Minibinder design against a DUF3303 domain-containing protein

The target was a DUF3303 domain-containing protein from Paenibacillaceae.

Target sequence: MSTIRGALHCCHGVFTKEQRVVYKNIWEELKTRRLDITELETGYQYHFPGDSETLRLVNEWVSMERKCCPFLTFTVIANNEDEPVLLQLTGNEEAKAFLRTDIESNIGMIINQS

Starting binder sequence: MRKIIEFLKEVAKENPNMELNVYPGSVILELGGRFIYINLYEDDDDRLYYRIFFNGKLYYVDEKDPKVIALIDKFVKKMKKLAAQ

Predicted complex (target, then binder):
Amino acid sequence: MSTIRGALHCCHGVFTKEQRVVYKNIWEELKTRRLDITELETGYQYHFPGDSETLRLVNEWVSMERKCCPFLTFTVIANNEDEPVLLQLTGNEEAKAFLRTDIESNIGMIINQS
Amino acid sequence: MRKIIEFLKEVAKENPNMELNVYPGSVILELGGRFIYINLYEDDDDRLYYRIFFNGKLYYVDEKDPKVIALIDKFVKKMKKLAAQ
Repeated sequence: MSTIRGALHCCHGVFTKEQRVVYKNIWEELKTRRLDITELETGYQYHFPGDSETLRLVNEWVSMERKCCPFLTFTVIANNEDEPVLLQLTGNEEAKAFLRTDIESNIGMIINQS
Repeated sequence: MRKIIEFLKEVAKENPNMELNVYPGSVILELGGRFIYINLYEDDDDRLYYRIFFNGKLYYVDEKDPKVIALIDKFVKKMKKLAAQ
């Protein structure tokens, strides 16, 4: 039995060590830029600033993450730069449970849920 | 991961209502909208674990743990019970 908490990471077998570093750096940068996470009926929605660099990072992250989580649907909504970029991660009920567990592990919320 | 995939292929052969999908870095066995998701995970100290998701919980099992197949088999049996209710 293990309770080791971890951040979202690329699957080890999909990427080289260097690519995994790139993935971690992108995700860490997105975490610093993240404005909010809101719950959807079938998943979760991340809110990011609308600037072009942030959108580029979101798209690059999606291109990598979809290889690890094929049970998720990734939707990126980009309006003009004055509006947030929205990243929706959705799926069936089991996929939503996965997302909640992973989000809580990634942001440390599990410590407060006993 | 090869031994886990070999095991799950046998499970899928014996259970035609299950769907097994093998991806470059993960494997998913699905029955009735539930799934067992397994990937090889590397923590911040470069230690390797199997990260296993089943029934709303995440499990991290040392990559070298000799009992990982037995754990997965337990999850397969539980998934079958839940689907049969």

Every structure and effect described here was predicted, and none rests on a binding measurement.

The first candidate, with binder swaps S26R, R51K and F53M, was predicted to bind worse than the starting design, which remained the incumbent. No reliable pose emerged. Before the swaps, S26 had grazed the target's C11, C68 and P70, R51 had formed a salt bridge with target D102, and F53 had lain against target E94, A97 and F98. A long arginine at 26 may have lacked room.

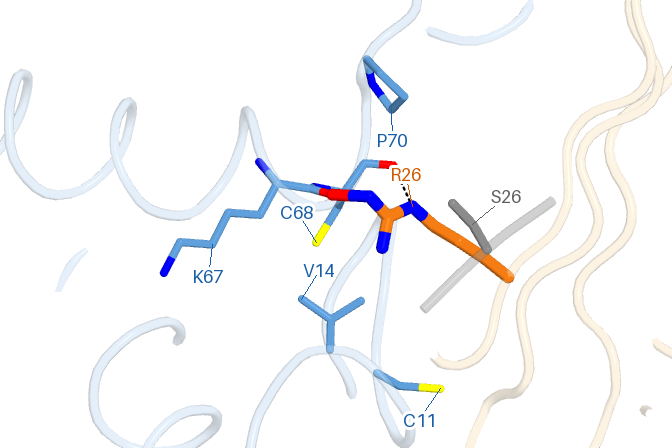
S26R near target C11, C68 and P70, with the old side chain gray, the new one orange and target residues blue. The close-ups each come from a single predicted structure, whose polar contacts are dashed; the discussion ignores those that don't recur across predictions.

With R34Y and F75L in place, the target was predicted to be engaged better, and this candidate became the incumbent. Position 34 only brushed target E94 before and after, and helix position 75 made no lasting contact, so neither explained the gain directly. The pose shifted: binder E42 gained a hydrogen bond to target H12 and binder L58 reached target A7, while R51 lost its salt bridge.

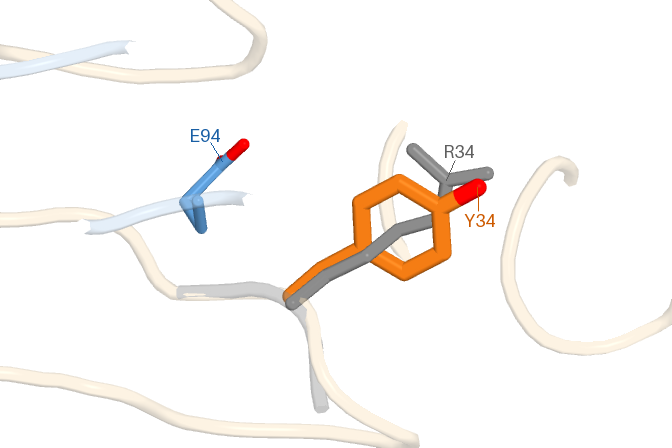
R34Y beside target E94.

Judged against the incumbent, the Y41H, F53H and Y60H candidate had a looser predicted hold and was dropped. Position 41 traded the target's I4 for C10 and C11 while keeping H9, position 53 retained only target F98, and position 60 stayed on target I4. Smaller, more polar histidines probably covered these surfaces less well, even though the binder's R51 salt bridge returned.

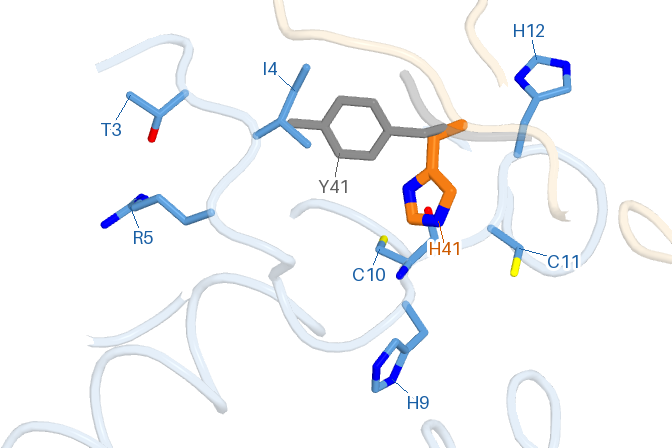
Y41H among target I4, H9, C10 and C11.

Edited by E42Q and G56R, the binder was expected to bind far less strongly, so the incumbent stayed. E42, on the third strand, had formed salt bridges with target K17 and R20. In a shifted pose, neutral Q42 hydrogen-bonded to R20 and the backbone of target H9 but could not pair charges, a plausible cost. In the loop, R56 rested on target A97, which glycine had only skimmed.

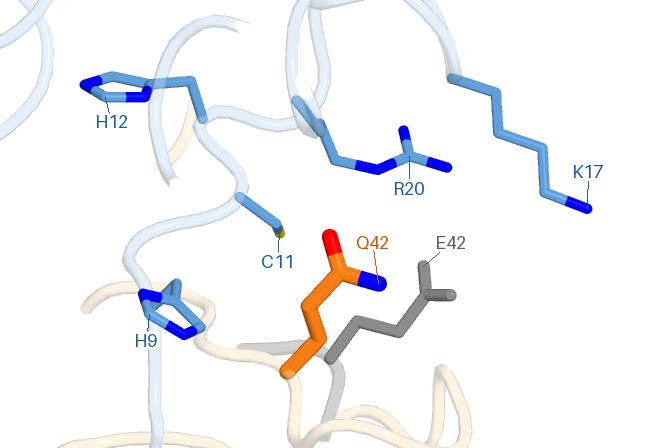
E42Q near target H9, H12, K17 and R20.

Once F35M, Y41M and F54L were in the sequence, predicted affinity was higher, and all three were carried forward. M35 kept the target's F71 and E94 but left A95, M41 lay along target L8, H9 and C10 where tyrosine had met I4 and H9, and L54 gave up a faint touch on E94. The pose moved: binder L40 switched its backbone hydrogen bond from target H12 to C11, and E42 added one to H9. Flexible methionines may have eased this strand pairing.

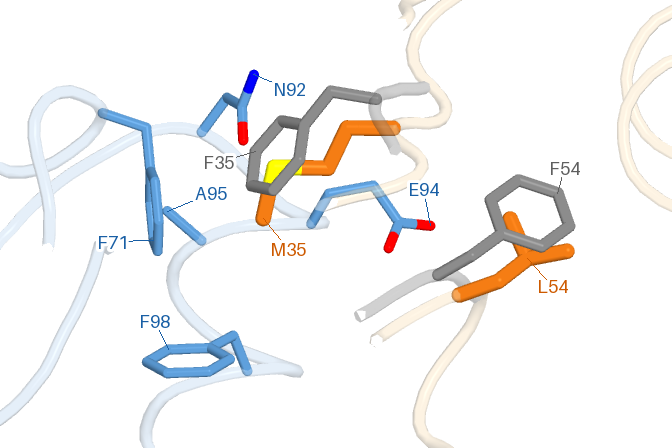
F35M and F54L near target F71, E94, A95 and F98.

The P24D, G25S and D45E candidate was predicted to bind about as well as the incumbent and was not adopted. D24 settled against target V14, S25 made only glancing contacts, and E45 still touched target R5 but without the salt bridge D45 had made. Small gains and losses in these loops may have cancelled.

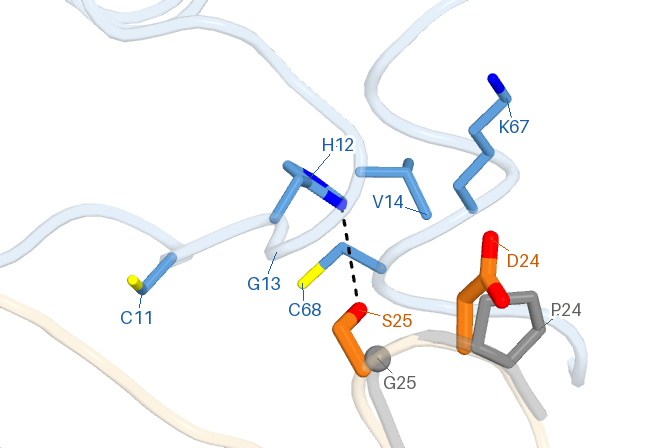
G25S and P24D near target H12, G13 and V14.

With D46G and F53W in place, modelled engagement was far worse, and the incumbent stood. Glycine removed the salt bridge from binder position 46 to target K17. W53 added target E94 to the A97 and F98 contacts of phenylalanine, but the backbone bonds to target C11 and H9 gave way to one with H12. The lost charge, the larger ring or both may have unsettled the pairing.

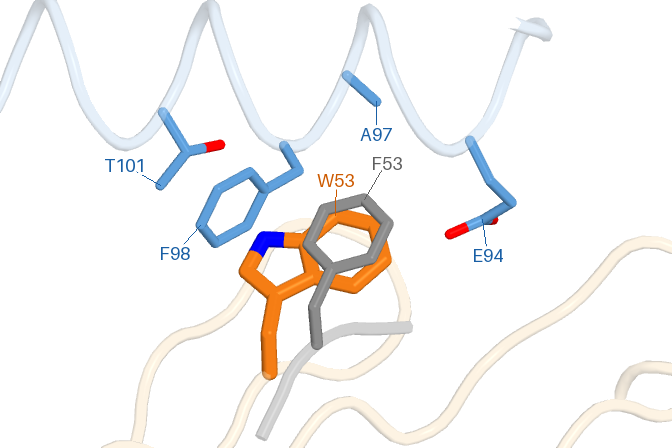
F53W against target E94, A97 and F98.

Next to the incumbent's, the predicted hold of the M35P, N39Y and D44Y candidate was far looser, and it was discarded. It had no dependable pose. M35 had covered target F71 and E94, N39 had grazed target C10 and C68, and D44 had bonded to the backbone of target R5 and paired with target K24. Proline tends to disrupt strands, and Y44 removed a charge, so either could have contributed.

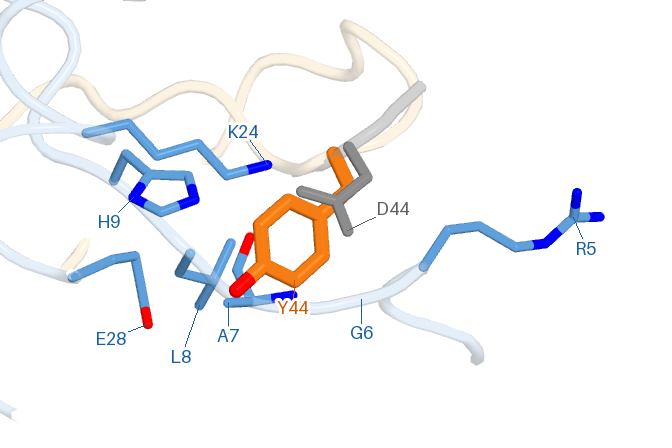
D44Y, laid onto the earlier design's pose, near target R5, G6 and K24.

Given L48K, R51T and N55Y, the binder was expected to bind far less strongly, and the swaps were set aside. K48 lost leucine's contact with target C11, and T51, probably too short, lost both target F98 and the D102 salt bridge. Y55 preserved the backbone hydrogen bond to target E94, which needs no particular side chain. The backbone bonds to target C11 and H9 also disappeared.

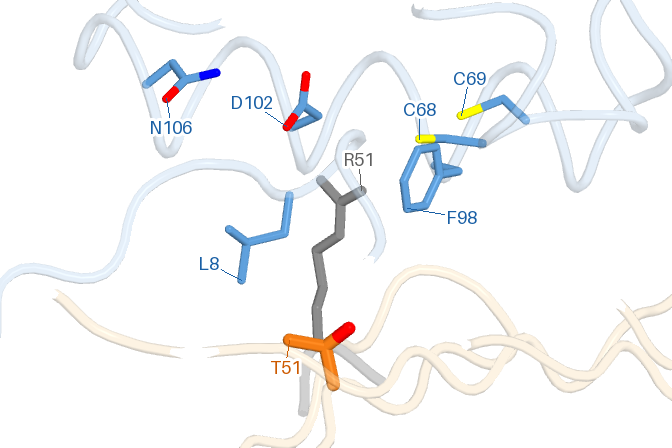
R51T near target F98 and D102.

After P24V, G25K and Y34N, computed affinity was far lower, leaving the incumbent in place. No credible pose was found. Binder P24 and G25 had only skirted the target's loop around H12 and G13, and Y34 had brushed target E94, so lost contacts explained little. The turn had tolerated aspartate and serine, but may not have suited these bulkier residues.

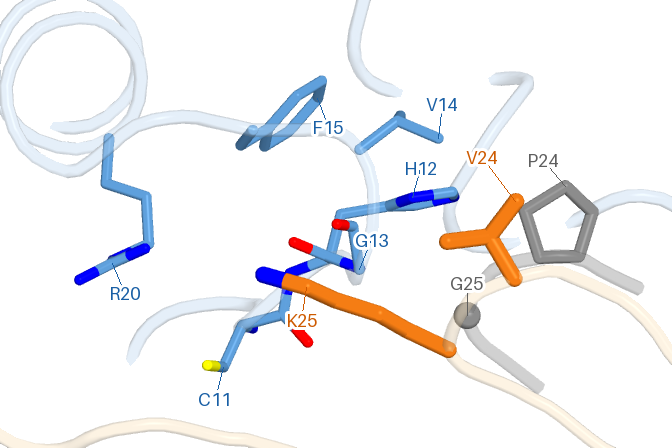
G25K and P24V, laid onto the earlier design's pose, near target H12, G13 and V14.

The R47L and F53L candidate was predicted to bind far worse and was rejected. Its placement on the target was uncertain. Removing R47 should have relieved repulsion from target R5, which cast suspicion on position 53, where leucine lacked the flat ring that had covered target A97 and F98. The swaps were not tested separately.

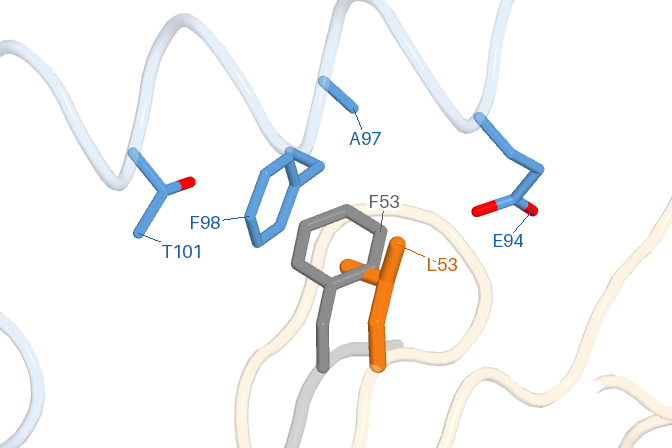
F53L near target A97 and F98.

With Y23W, E42K and L58A in place, the target was predicted to be engaged far worse, and the incumbent was kept. The candidate found no trustworthy pose. Y23 had rested on target P70, E42 had paired with target R20, and L58 had covered target F98, T101 and D102. Lysine probably brought repulsion from R20, while alanine offered little surface for packing.

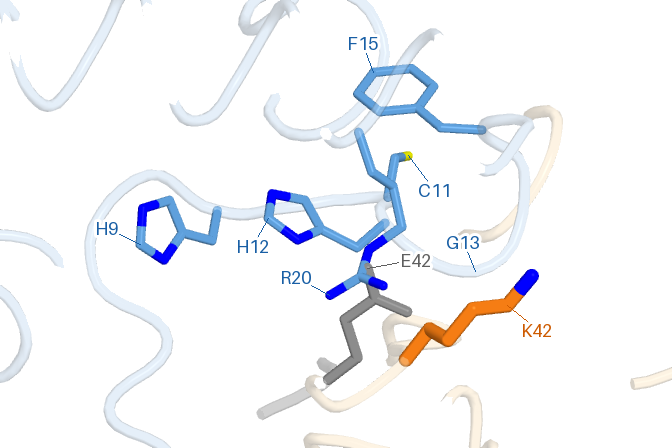
E42K near target H9, C11 and R20.

Set against the incumbent, the P24Y and Y37N candidate had a far looser predicted hold and went no further. Its pose could not be established. Binder P24 had been marginal to the interface, but Y37 had hydrogen-bonded to the backbone of target C68 while packing against F71 and F98. Asparagine was probably too short to do both.

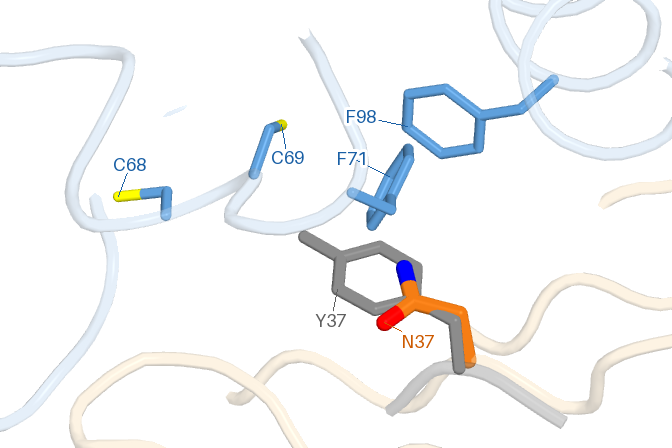
Y37N near target C68, F71 and F98.

Edited by S26V and L58M, the binder was expected to bind more strongly, and this candidate became the incumbent. V26 packed against target C68, which serine had only grazed, and M58 kept leucine's contacts with target F98, T101 and D102. Binder I28 regained target P70, while M35 reached F98 and made a backbone hydrogen bond with E94. Compact, nonpolar, strand-favoring valine plausibly suited this patch, though the credit belonged to the pair.

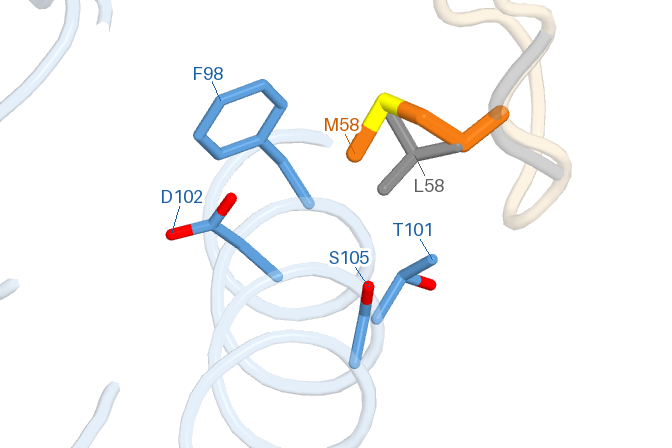
L58M against target F98, T101 and D102.

Once M35F and M41Y had restored the starting residues, predicted affinity was lower, so the methionines stayed. F35 added target A95, and Y41 gained target A7 and a hydrogen bond to the L8 backbone but left H9 and C10. Binder M58 also lost target T101 and D102. The rigid rings may have improved local contacts at the expense of the wider fit.

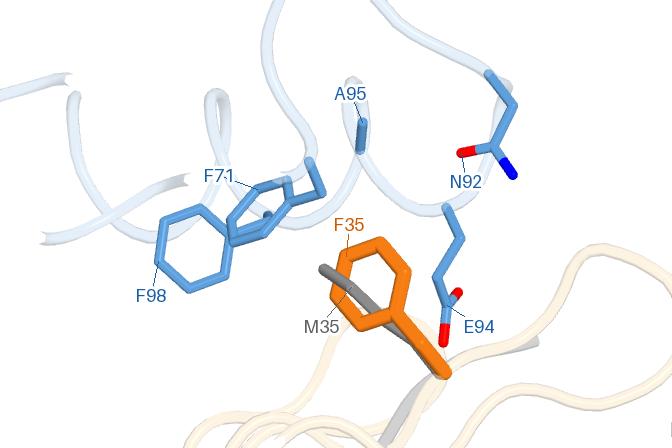
M35F near target F71, E94, A95 and F98.

The R51K and A83V candidate was predicted to bind about equally and was not carried forward. K51 kept the salt bridge to target D102 and also touched F98, while position 83 stayed clear of the target. Lysine thus seemed an adequate substitute, suggesting that S26R or F53M had caused the first candidate's setback.

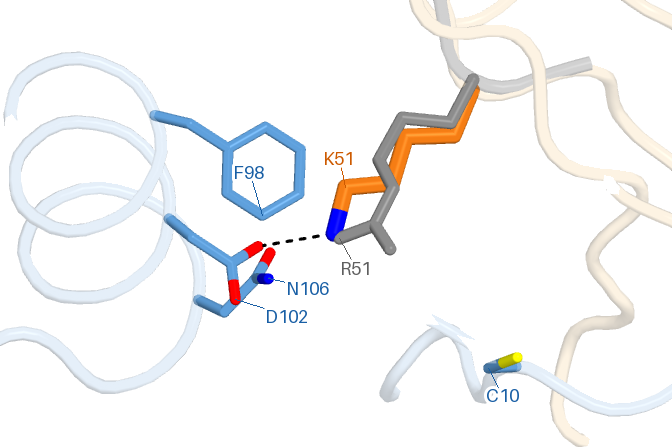
R51K near target F98 and D102.

With Y34L, Y37E and N55Q in place, modelled engagement was far worse, and the incumbent was retained. No convincing pose formed. Binder Y34 had leaned on target E94, and the N55 backbone had bonded to it. E37 replaced the ring lying against target F71 and F98 with a charge, probably a poor match for that nonpolar patch.

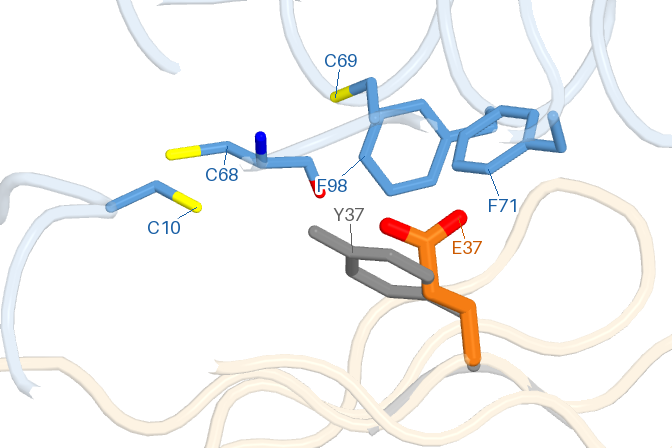
Y37E, laid onto the earlier design's pose, near target C68, F71 and F98.

The best design was the S26V and L58M candidate, which also carried R34Y, F35M, Y41M, F54L and F75L. It was predicted to bind far better than the starting design, with a confidently modelled interface.

Final binder sequence: MRKIIEFLKEVAKENPNMELNVYPGVVILELGGYMIYINLMEDDDDRLYYRIFLNGKMYYVDEKDPKVIALIDKLVKKMKKLAAQ

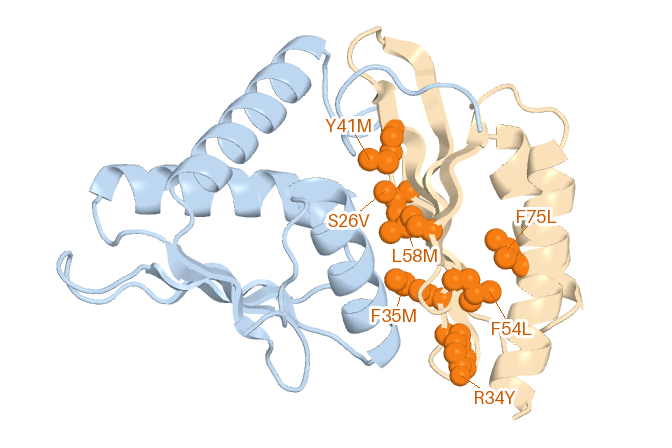
The final complex, with the target pale blue, the binder pale orange and side chains changed from the start shown as orange spheres.

The predictions favored nonpolar coverage of the target's C68, P70, F71 and F98, supplied by a compact V26, by Y23 and I28, and by the rings of Y37 and F53. Every candidate that replaced Y37 or F53 fared worse, though always alongside other swaps. Methionines at binder 35 and 41 were jointly preferred to aromatics, and leucine or methionine served at 58.

The favored designs also paired the binder's third strand with the backbone of the target's H9 to H12 loop and matched nearby charges: binder E42 with target R20, D46 with K17, and arginine or lysine at 51 with D102. On this evidence, mostly from combined swaps, the changes to avoid were removing or reversing those charges, proline at 35, bulky residues at 24 to 26, and short or charged replacements for the nonpolar contacts.